A protein surface that mixes greasy side chains with amides and charges poses a double problem. A binder must cover the nonpolar atoms closely, yet any polar group it buries loses its water and needs a new partner. Here the surface belongs to L-rhamnose mutarotase from Rhodobacterales, and the binder is a nanobody with three binding loops, CDR1 to CDR3.

Target sequence: MIRRAWAMQLKPGCEAAYKAAHDAIWPEMLALMQQSGVMRFDIFRHGLTLFAVQDRIGAPPDAPPDPVMRRWWAHMAPLMETHPDNRPIQTELDLMFRFDASTKDKPHDHSQF

Starting nanobody: QVQLQESGGGLVQPGSSLRLSCAASGFTFYLYAMHWVRQAPGKGPEWVSIIFGLGGITNYATSVKGRFSISRDNPSKTLYLQMNSLRPEDSAVYYCARVKSYLDDGDEIKYEIDYRGQGTQVTVSS

A model of the two together, with the target as the first chain:
């Protein structure tokens, strides 16, 4: 499983609306994330900065963004800093340390998915 | 109504190839992972392969890896299994199956078949 982390930026005053939008995330967005290989995805907030951590199987799809994803970006774009195509501006975070005590020798990490 | 219809089976000699197809209808095809499962007479079902909804993520049972290739064409709502270098032990009824996935409490990915087709017979004999 591949871990990626990045930061994103909210516009001032949009904290509650951002949370509410994700509490009401579209079922199609959940399915799309899973079918693209995303298995775990957490978004944390401190002030106006969002920190996303994602675990996935396989490489991200080498294809144009799905129409469901483009609609989600447009839906969220008023709340945050985005590129002109509504994709959130993402600043990659470097992995500085990882410890995993529970899965070191399990076949799940090497044989299953 | 969800429907899955397999085709492309037949009687072939060892070393031959076959391509199975599965026509899907009644659901948003690309939002579901699909499996191929096979069942030989007197045996339990055996998982063969999975492909995720967007088509870029696949996996295979050890017994078929390197010989079989799963693919999908989402615009035509069709799932495929290319079977090369067929062996007598590959003889079975082959089913396509729609799958839902989830993480359990222990971070294990679980797969549950919710629909499958009627199956197509593959027979490999000399």
């Amino acid at each position: 499983m591949i871990r990626r982390a990045w930061a994103m930026q909210l516009k001032p005053g949009c904290e509650a609306a951002y949370k509410a939008a994700h509490d009401a995330i579209w079922p199609e967005m959940l399915a799309l994330m899973q079918q693209s290989g995303v298995m775990r995805f957490d978004i944390f907030r401190h002030g106006l900065t969002l920190f996303a951590v994602q675990d996935r199987i396989g490489a991200p799809p080498d294809a144009p963004p799905d129409p469901v994803m483009r609609r989600w970006w447009a839906h969220m774009a008023p709340l945050m800093e985005t590129h002109p195509d509504n994709r959130p501006i993402q600043t990659e975070l470097d992995l500085m340390f990882r410890f995993d005590a529970s899965t070191k020798d399990k076949p799940h990490d090497h044989s299953q998915f | 109504q969800v429907q899955l219809q397999e085709s492309g089976g037949g009687l072939v000699q060892p070393g031959s190839s076959l391509r199975l197809s599965c026509a899907a209808s009644g659901f948003t095809f690309y939002l579901y992972a699909m499996h191929w499962v096979r069942q030989a007479p007197g045996k339990g079902p055996e998982w063969v392969s999975i492909i995720f909804g967007l088509g870029g993520i696949t996996n295979y049972a050890t017994s078929v890896k390197g010989r079989f290739s799963i693919s999908r064409d989402n615009p035509s709502k069709t799932l495929y299994l290319q079977m090369n270098s067929l062996r007598p032990e590959d003889s079975a009824v082959y089913y396509c199956a729609r799958v839902k996935s989830y993480l359990d409490d222990g971070d294990e990915i679980k797969y549950e078949i919710d629909y499958r087709g009627q199956g197509t017979q593959v027979t490999v004999s000399s």

All structures and outcomes here come from computer prediction, and none from experiment. Residues are numbered sequentially along each chain, without an antibody numbering scheme. The starting nanobody, initially the best design so far, cannot be placed on the target with confidence.

## Mutant 1: position 101

Ser101→Phe greatly improves predicted binding. The nanobody now takes up a defined position, with this CDR3 residue resting against target Gln34 and Met39 and its backbone hydrogen-bonded to Gln34. The ring plausibly supplies a nonpolar face for the methionine that a small, polar serine cannot. The swap is kept.

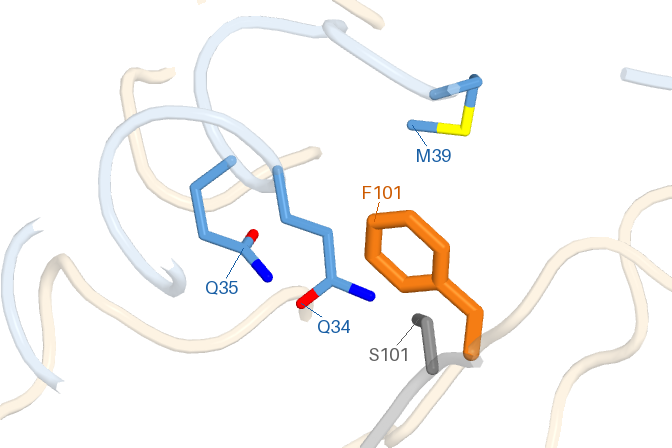
Ser101→Phe, with the old side chain in gray, the new one in orange, and target Gln34, Gln35 and Met39 in blue. Dashes in these pictures mark polar contacts in a single prediction; the text counts only contacts that most of the models share.

## Mutant 2: positions 32 and 54

After Tyr32→Met/Leu54→Tyr, modelled binding deteriorates sharply. Leu54 in CDR2 lies against target Leu32, Gln35 and Ser36, while Tyr32 in CDR1 only grazes Gln35. With both replaced, no reliable complex emerges, so the contacts cannot show which swap is responsible. The pair is dropped.

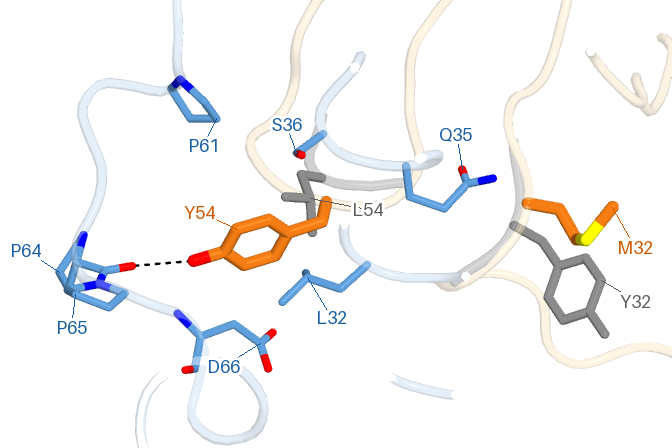
Leu54→Tyr and Tyr32→Met, with target residues including Leu32, Gln35, Ser36 and Asp66.

## Mutant 3: positions 52 and 59

The computed outcome of Phe52→Tyr/Asn59→Asp, both in CDR2, is a loss of binding. Phe52 covers target Gln35, Gly37 and Ile57, whereas tyrosine retains only the isoleucine, perhaps because its hydroxyl fits poorly. Asp59 brushes His110 in the target's tail, and framework residues pick up contacts with target His110 and Phe113, evidently without compensating. Neither swap is kept.

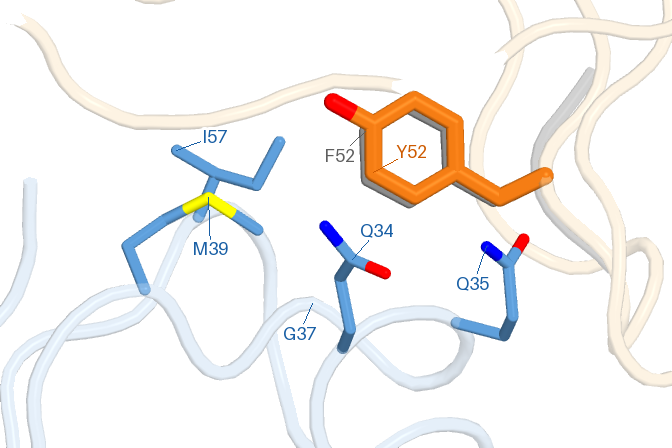
Phe52→Tyr beside target Gln34, Gln35, Gly37, Met39 and Ile57.

## Mutant 4: positions 30 and 101

With Tyr30→Phe/Phe101→Ile, binding is expected to be compromised. Removing the hydroxyl of Tyr30 in CDR1 removes its hydrogen bond to target Asp66, and the ring leaves that residue too. Ile101 preserves the backbone bond to target Gln34 and the contact with Met39, but no longer packs against Gln34. Either loss could matter, despite a new contact between binder Ile109 and target Met1. Both swaps are discarded.

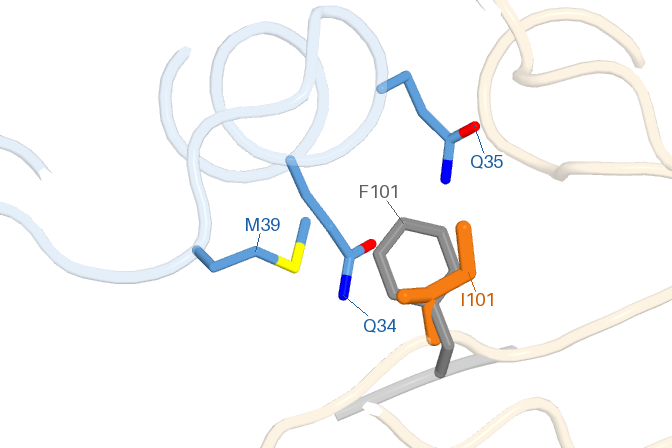
Phe101→Ile beside target Gln34, Gln35 and Met39.

## Mutant 5: positions 103 and 111

According to the prediction, Leu103→Gly/Tyr111→Pro binds far worse than the best design so far. Leu103 nestles against target Met1 and Met39, while Tyr111 has no lasting contact. Glycine removes that nonpolar cover, and either swap could reshape CDR3, since glycine loosens a backbone and proline constrains it. The mutant lacks a dependable placement and is dropped.

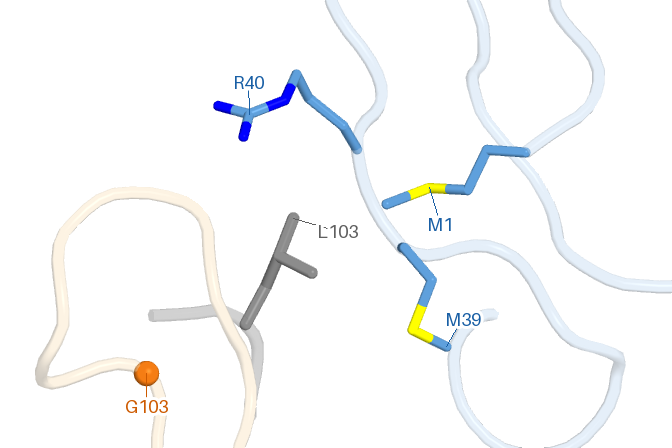
Leu103→Gly, superimposed on the earlier design's pose, with target Met1, Met39 and Arg40.

## Mutant 6: position 109

Ile109→Val weakens predicted binding. Both versions of this CDR3 residue touch target Met39 and Ile57, so its partners are unchanged. Valine is one carbon smaller, and the likely cost is a looser fit against those hydrophobic side chains. Isoleucine stays.

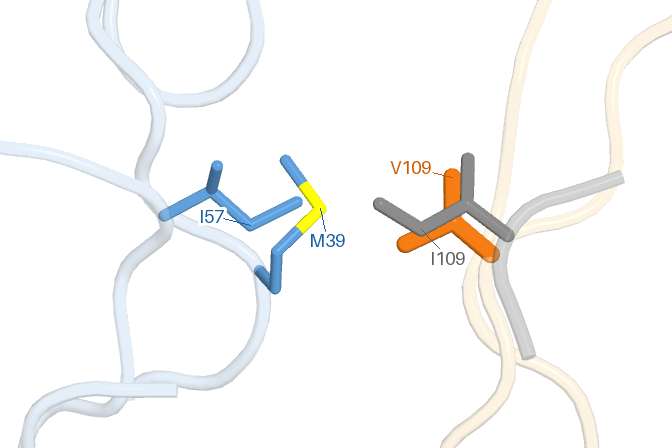
Ile109→Val beside target Met39 and Ile57.

## Mutant 7: positions 108 and 111

After Glu108→His/Tyr111→Leu, computed binding deteriorates. Neither original CDR3 residue holds the target steadily, nor does Leu111. His108 meets target Pro107, while binder Phe52 trades target Ile57 for Phe113. As in mutant 3, new contacts with the target's tail accompany lost packing at position 52, apparently a poor exchange. The pair is set aside.

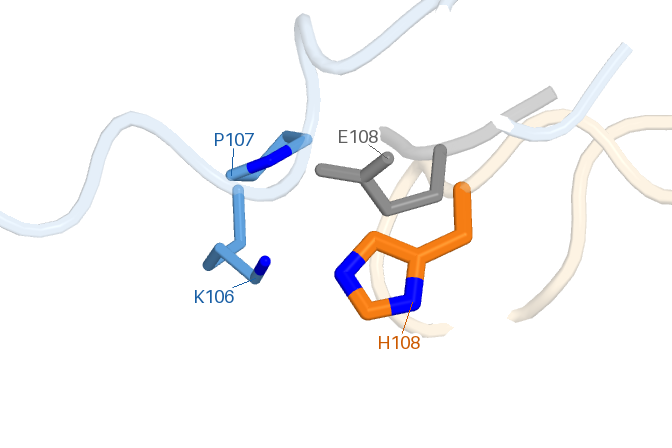
Glu108→His, with the old binder superimposed on the new pose, near target Lys106 and Pro107.

## Mutant 8: positions 54 and 106

The predicted outcome of Leu54→Asn/Gly106→Ile is a large loss of binding. Asparagine puts a polar amide where leucine covers target Leu32, and isoleucine adds bulk at a CDR3 glycine that only skims target Lys104. Either might explain why the complex can no longer be modelled reliably. Neither is carried forward.

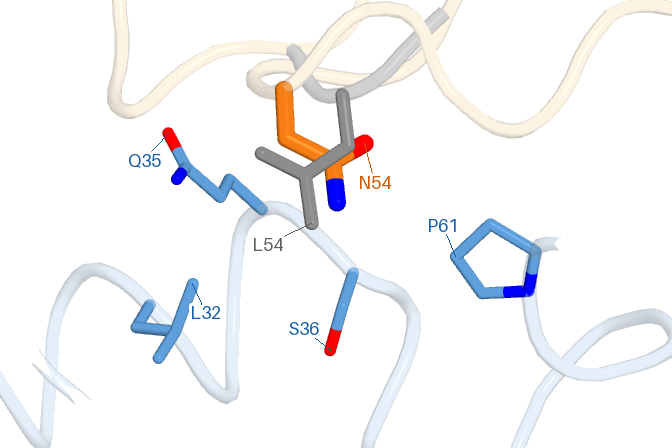
Leu54→Asn with target Leu32, Gln35, Ser36 and Pro61.

## Mutant 9: positions 31 and 54

With Leu31→Phe/Leu54→Tyr, binding is expected to improve. Phe31 in CDR1 keeps leucine's contacts with target Glu28 and Ala31, gives up Leu32, and gains a hydrogen bond from its backbone to Gln35. Tyr54 lies against target Leu32, Gln35 and Asp66, and bonds to Gln35 backbone to backbone. These gains seem to outweigh the loss of binder Tyr30's hold on Asp66.

Tyr54 also appears in mutant 2, so the accompanying swap matters. Both swaps enter the best design so far, joining Phe101.

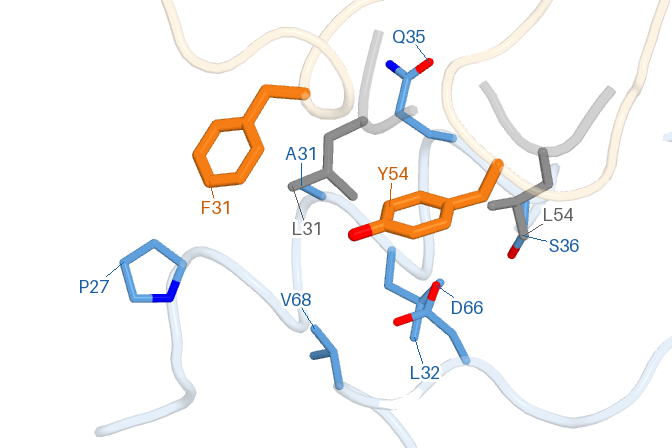
Leu54→Tyr and Leu31→Phe, with target residues including Ala31, Leu32, Gln35 and Asp66.

## Mutant 10: positions 104 and 109

Asp104→Glu/Ile109→Val is predicted to bind far worse than the best design so far. Asp104 has no persistent partner, and valine again trims the side chain facing target Met39 and Ile57. The contacts do not explain why such conservative CDR3 swaps leave no trustworthy complex. Both are dropped.

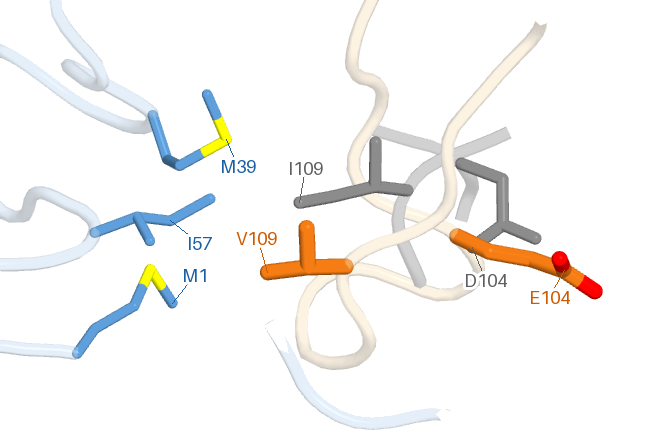
Ile109→Val and Asp104→Glu with target Met1, Met39 and Ile57.

## Mutant 11: positions 32 and 109

Tyr32→Met/Ile109→Val greatly weakens modelled binding. Tyr32 makes only glancing contact with target Gln35, whereas Ile109 sits against target Met39 and Ile57. The mutant's placement is uncertain, and it is discarded. All three mutants with Val109 lose ground, which suggests a need for the fuller side chain, although Met32 may contribute here.

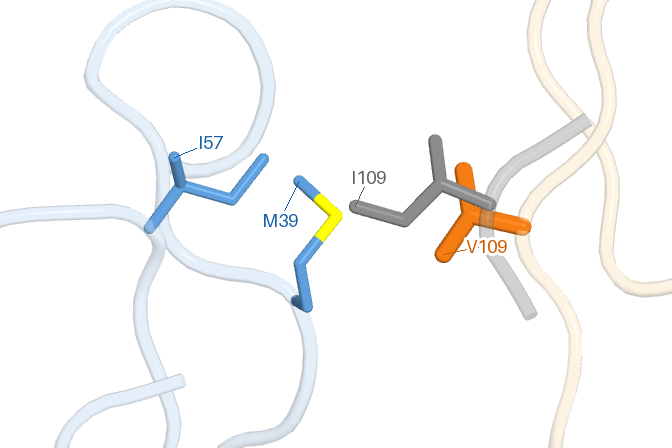
Ile109→Val, overlaid on the earlier design's pose, with target Met39 and Ile57.

## Mutant 12: positions 31 and 101

After Phe31→Tyr/Phe101→Lys, predicted binding falls steeply. Phe31 covers target Glu28 and Ala31, and Phe101 covers Gln34, Gln35 and Met39. Both swaps add polarity, and no convincing complex remains. Burying a lysine charge beside methionine would probably be costly, but its effect cannot be separated from that of the new hydroxyl. Both phenylalanines stay.

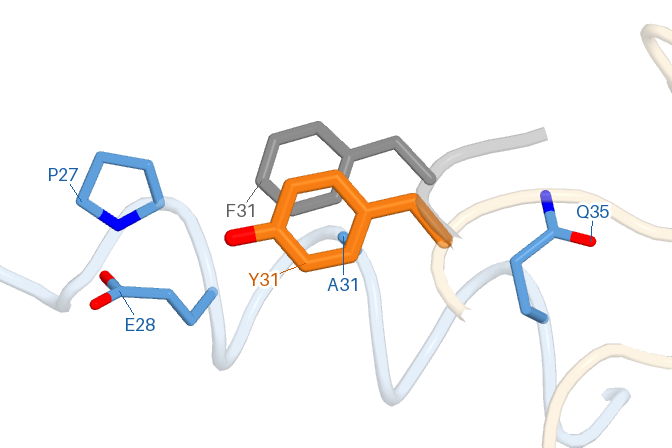
Phe31→Tyr with target Pro27, Glu28, Ala31 and Gln35.

## Mutant 13: position 33

The computed outcome of Ala33→His is a severe loss of binding. The backbone of Ala33 in CDR1 hydrogen-bonds to target Gln35, and with histidine the nanobody finds no assured position. Histidine has the same backbone groups, so the likely trouble is a ring too bulky for such a close approach. Alanine is retained.

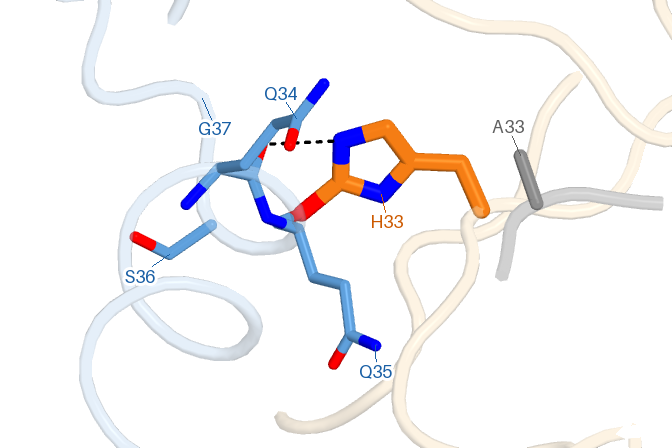
Ala33→His with target Gln34, Gln35, Ser36 and Gly37.

## Mutant 14: positions 53 and 111

With Gly53→Gln/Tyr111→Trp, binding is expected to be badly compromised. Gly53 in CDR2 also offers its backbone to target Gln35, while Tyr111 has no stable contact. A side chain at 53 may crowd the glutamine or distort the loop, though tryptophan could share the blame. The mutant yields no reliable complex and is dropped.

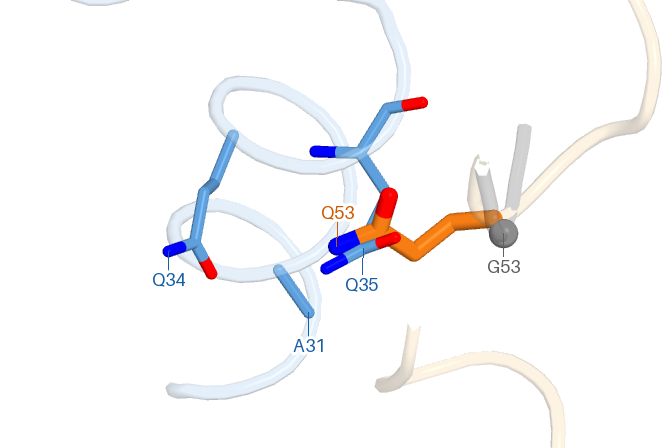
Gly53→Gln, overlaid on the earlier design's pose, with target Ala31, Gln34 and Gln35.

## Mutant 15: positions 32 and 53

According to the prediction, Tyr32→Phe/Gly53→Arg binds much worse than the best design so far. One swap removes a hydroxyl from a residue that hardly reaches target Gln35, while the other puts a long, charged chain on the glycine bonded to it. Again the complex becomes ill-defined, suggesting little room at 53, though neither mutant isolates that position. The pair is rejected.

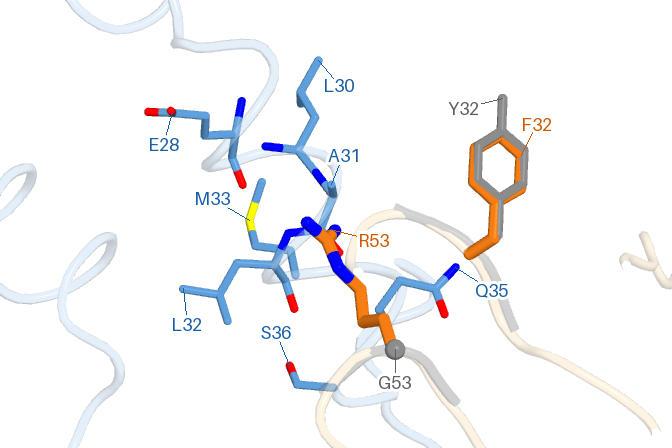
Gly53→Arg and Tyr32→Phe, superimposed on the earlier design's pose, with target residues including Ala31, Leu32, Gln35 and Ser36.

## Mutant 16: positions 30 and 32

Tyr30→Arg/Tyr32→Met improves predicted binding. Tyr30 by now merely brushes target Glu28 and Gln35, whereas arginine reaches Asp66 and forms a salt bridge. Met32, like the tyrosine it replaces, only grazes Gln35.

The neighbours also rearrange. Binder Phe31 takes over target Leu32, while binder Tyr54 leaves Leu32 and Asp66 to rest on Pro61 and hydrogen-bond to the backbone of Ala63. The charge pair is an attractive explanation, but neither swap is tested alone. Both are carried forward.

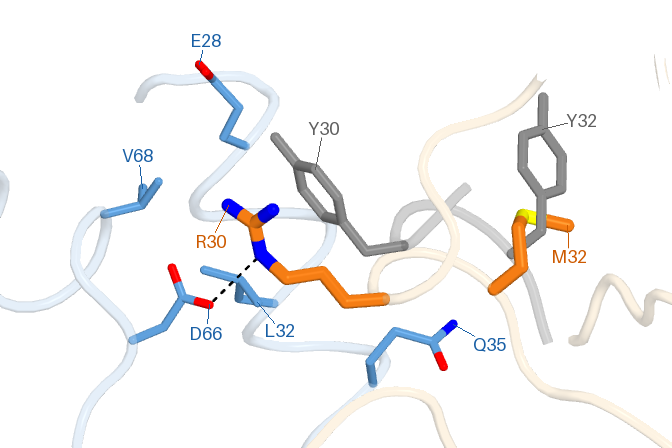
Tyr30→Arg and Tyr32→Met with target Glu28, Leu32, Gln35, Asp66 and Val68.

## Mutant 17: positions 54 and 103

After Tyr54→Phe/Leu103→His, modelled binding deteriorates sharply. Lacking the hydroxyl, Phe54 loses the hydrogen bonds to the backbone of target Ala63 and Pro64 and settles against Leu32, Gln35 and Ser36. His103 holds none of leucine's contacts with target Met1, Met39 and Arg40.

The nanobody shifts, gaining contacts with target Ile57 and Ser111 but breaking the backbone bonds from Phe31 to target Gln35 and from Phe101 to target Gln34. Either swap could cause the movement, and neither is kept.

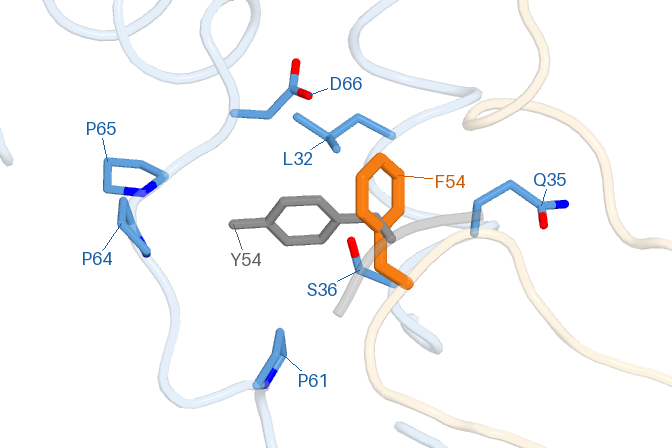
Tyr54→Phe, with target residues including Leu32, Gln35, Pro61 and Pro64.

## What the site asks for

The best design overall is mutant 16, which carries Tyr30→Arg/Leu31→Phe/Tyr32→Met/Leu54→Tyr/Ser101→Phe. It is predicted to bind far better than the starting nanobody, through a confidently modelled interface.

Final nanobody: QVQLQESGGGLVQPGSSLRLSCAASGFTFRFMAMHWVRQAPGKGPEWVSIIFGYGGITNYATSVKGRFSISRDNPSKTLYLQMNSLRPEDSAVYYCARVKFYLDDGDEIKYEIDYRGQGTQVTVSS

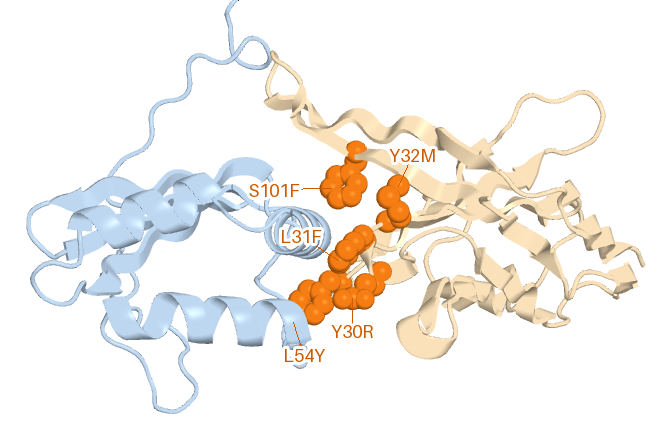
The final complex, with the target in pale blue, the nanobody in pale orange, and side chains that differ from the start as orange spheres.

The predictions favor a binder whose backbone closes around target Gln34 and Gln35. Binder positions 31, 33, 53 and 54 hydrogen-bond through their main chain to Gln35, and position 101 does so to Gln34. That close approach appears to need small residues, alanine at 33 and glycine at 53.

Around this polar centre, they favor ample nonpolar side chains. Phe101, Leu103 and Ile109 gather on target Met39, Phe52 joins Ile109 on target Ile57, and Phe31 lies along the target's helix. Polar groups belong where they have partners: the Tyr54 hydroxyl at the backbone of target Ala63 and Pro64, Arg30 at target Asp66, and Asp107, which is never varied, at target Arg40.

The predictions argue against adding bulk at 33 or 53, shortening Ile109, making the nonpolar contact residues smaller or more polar, and trading central packing for contacts with the target's tail. Most of these preferences rest on paired swaps, and Tyr54 and Met32 each appear in both gains and losses, so each side chain is best judged together with its neighbours.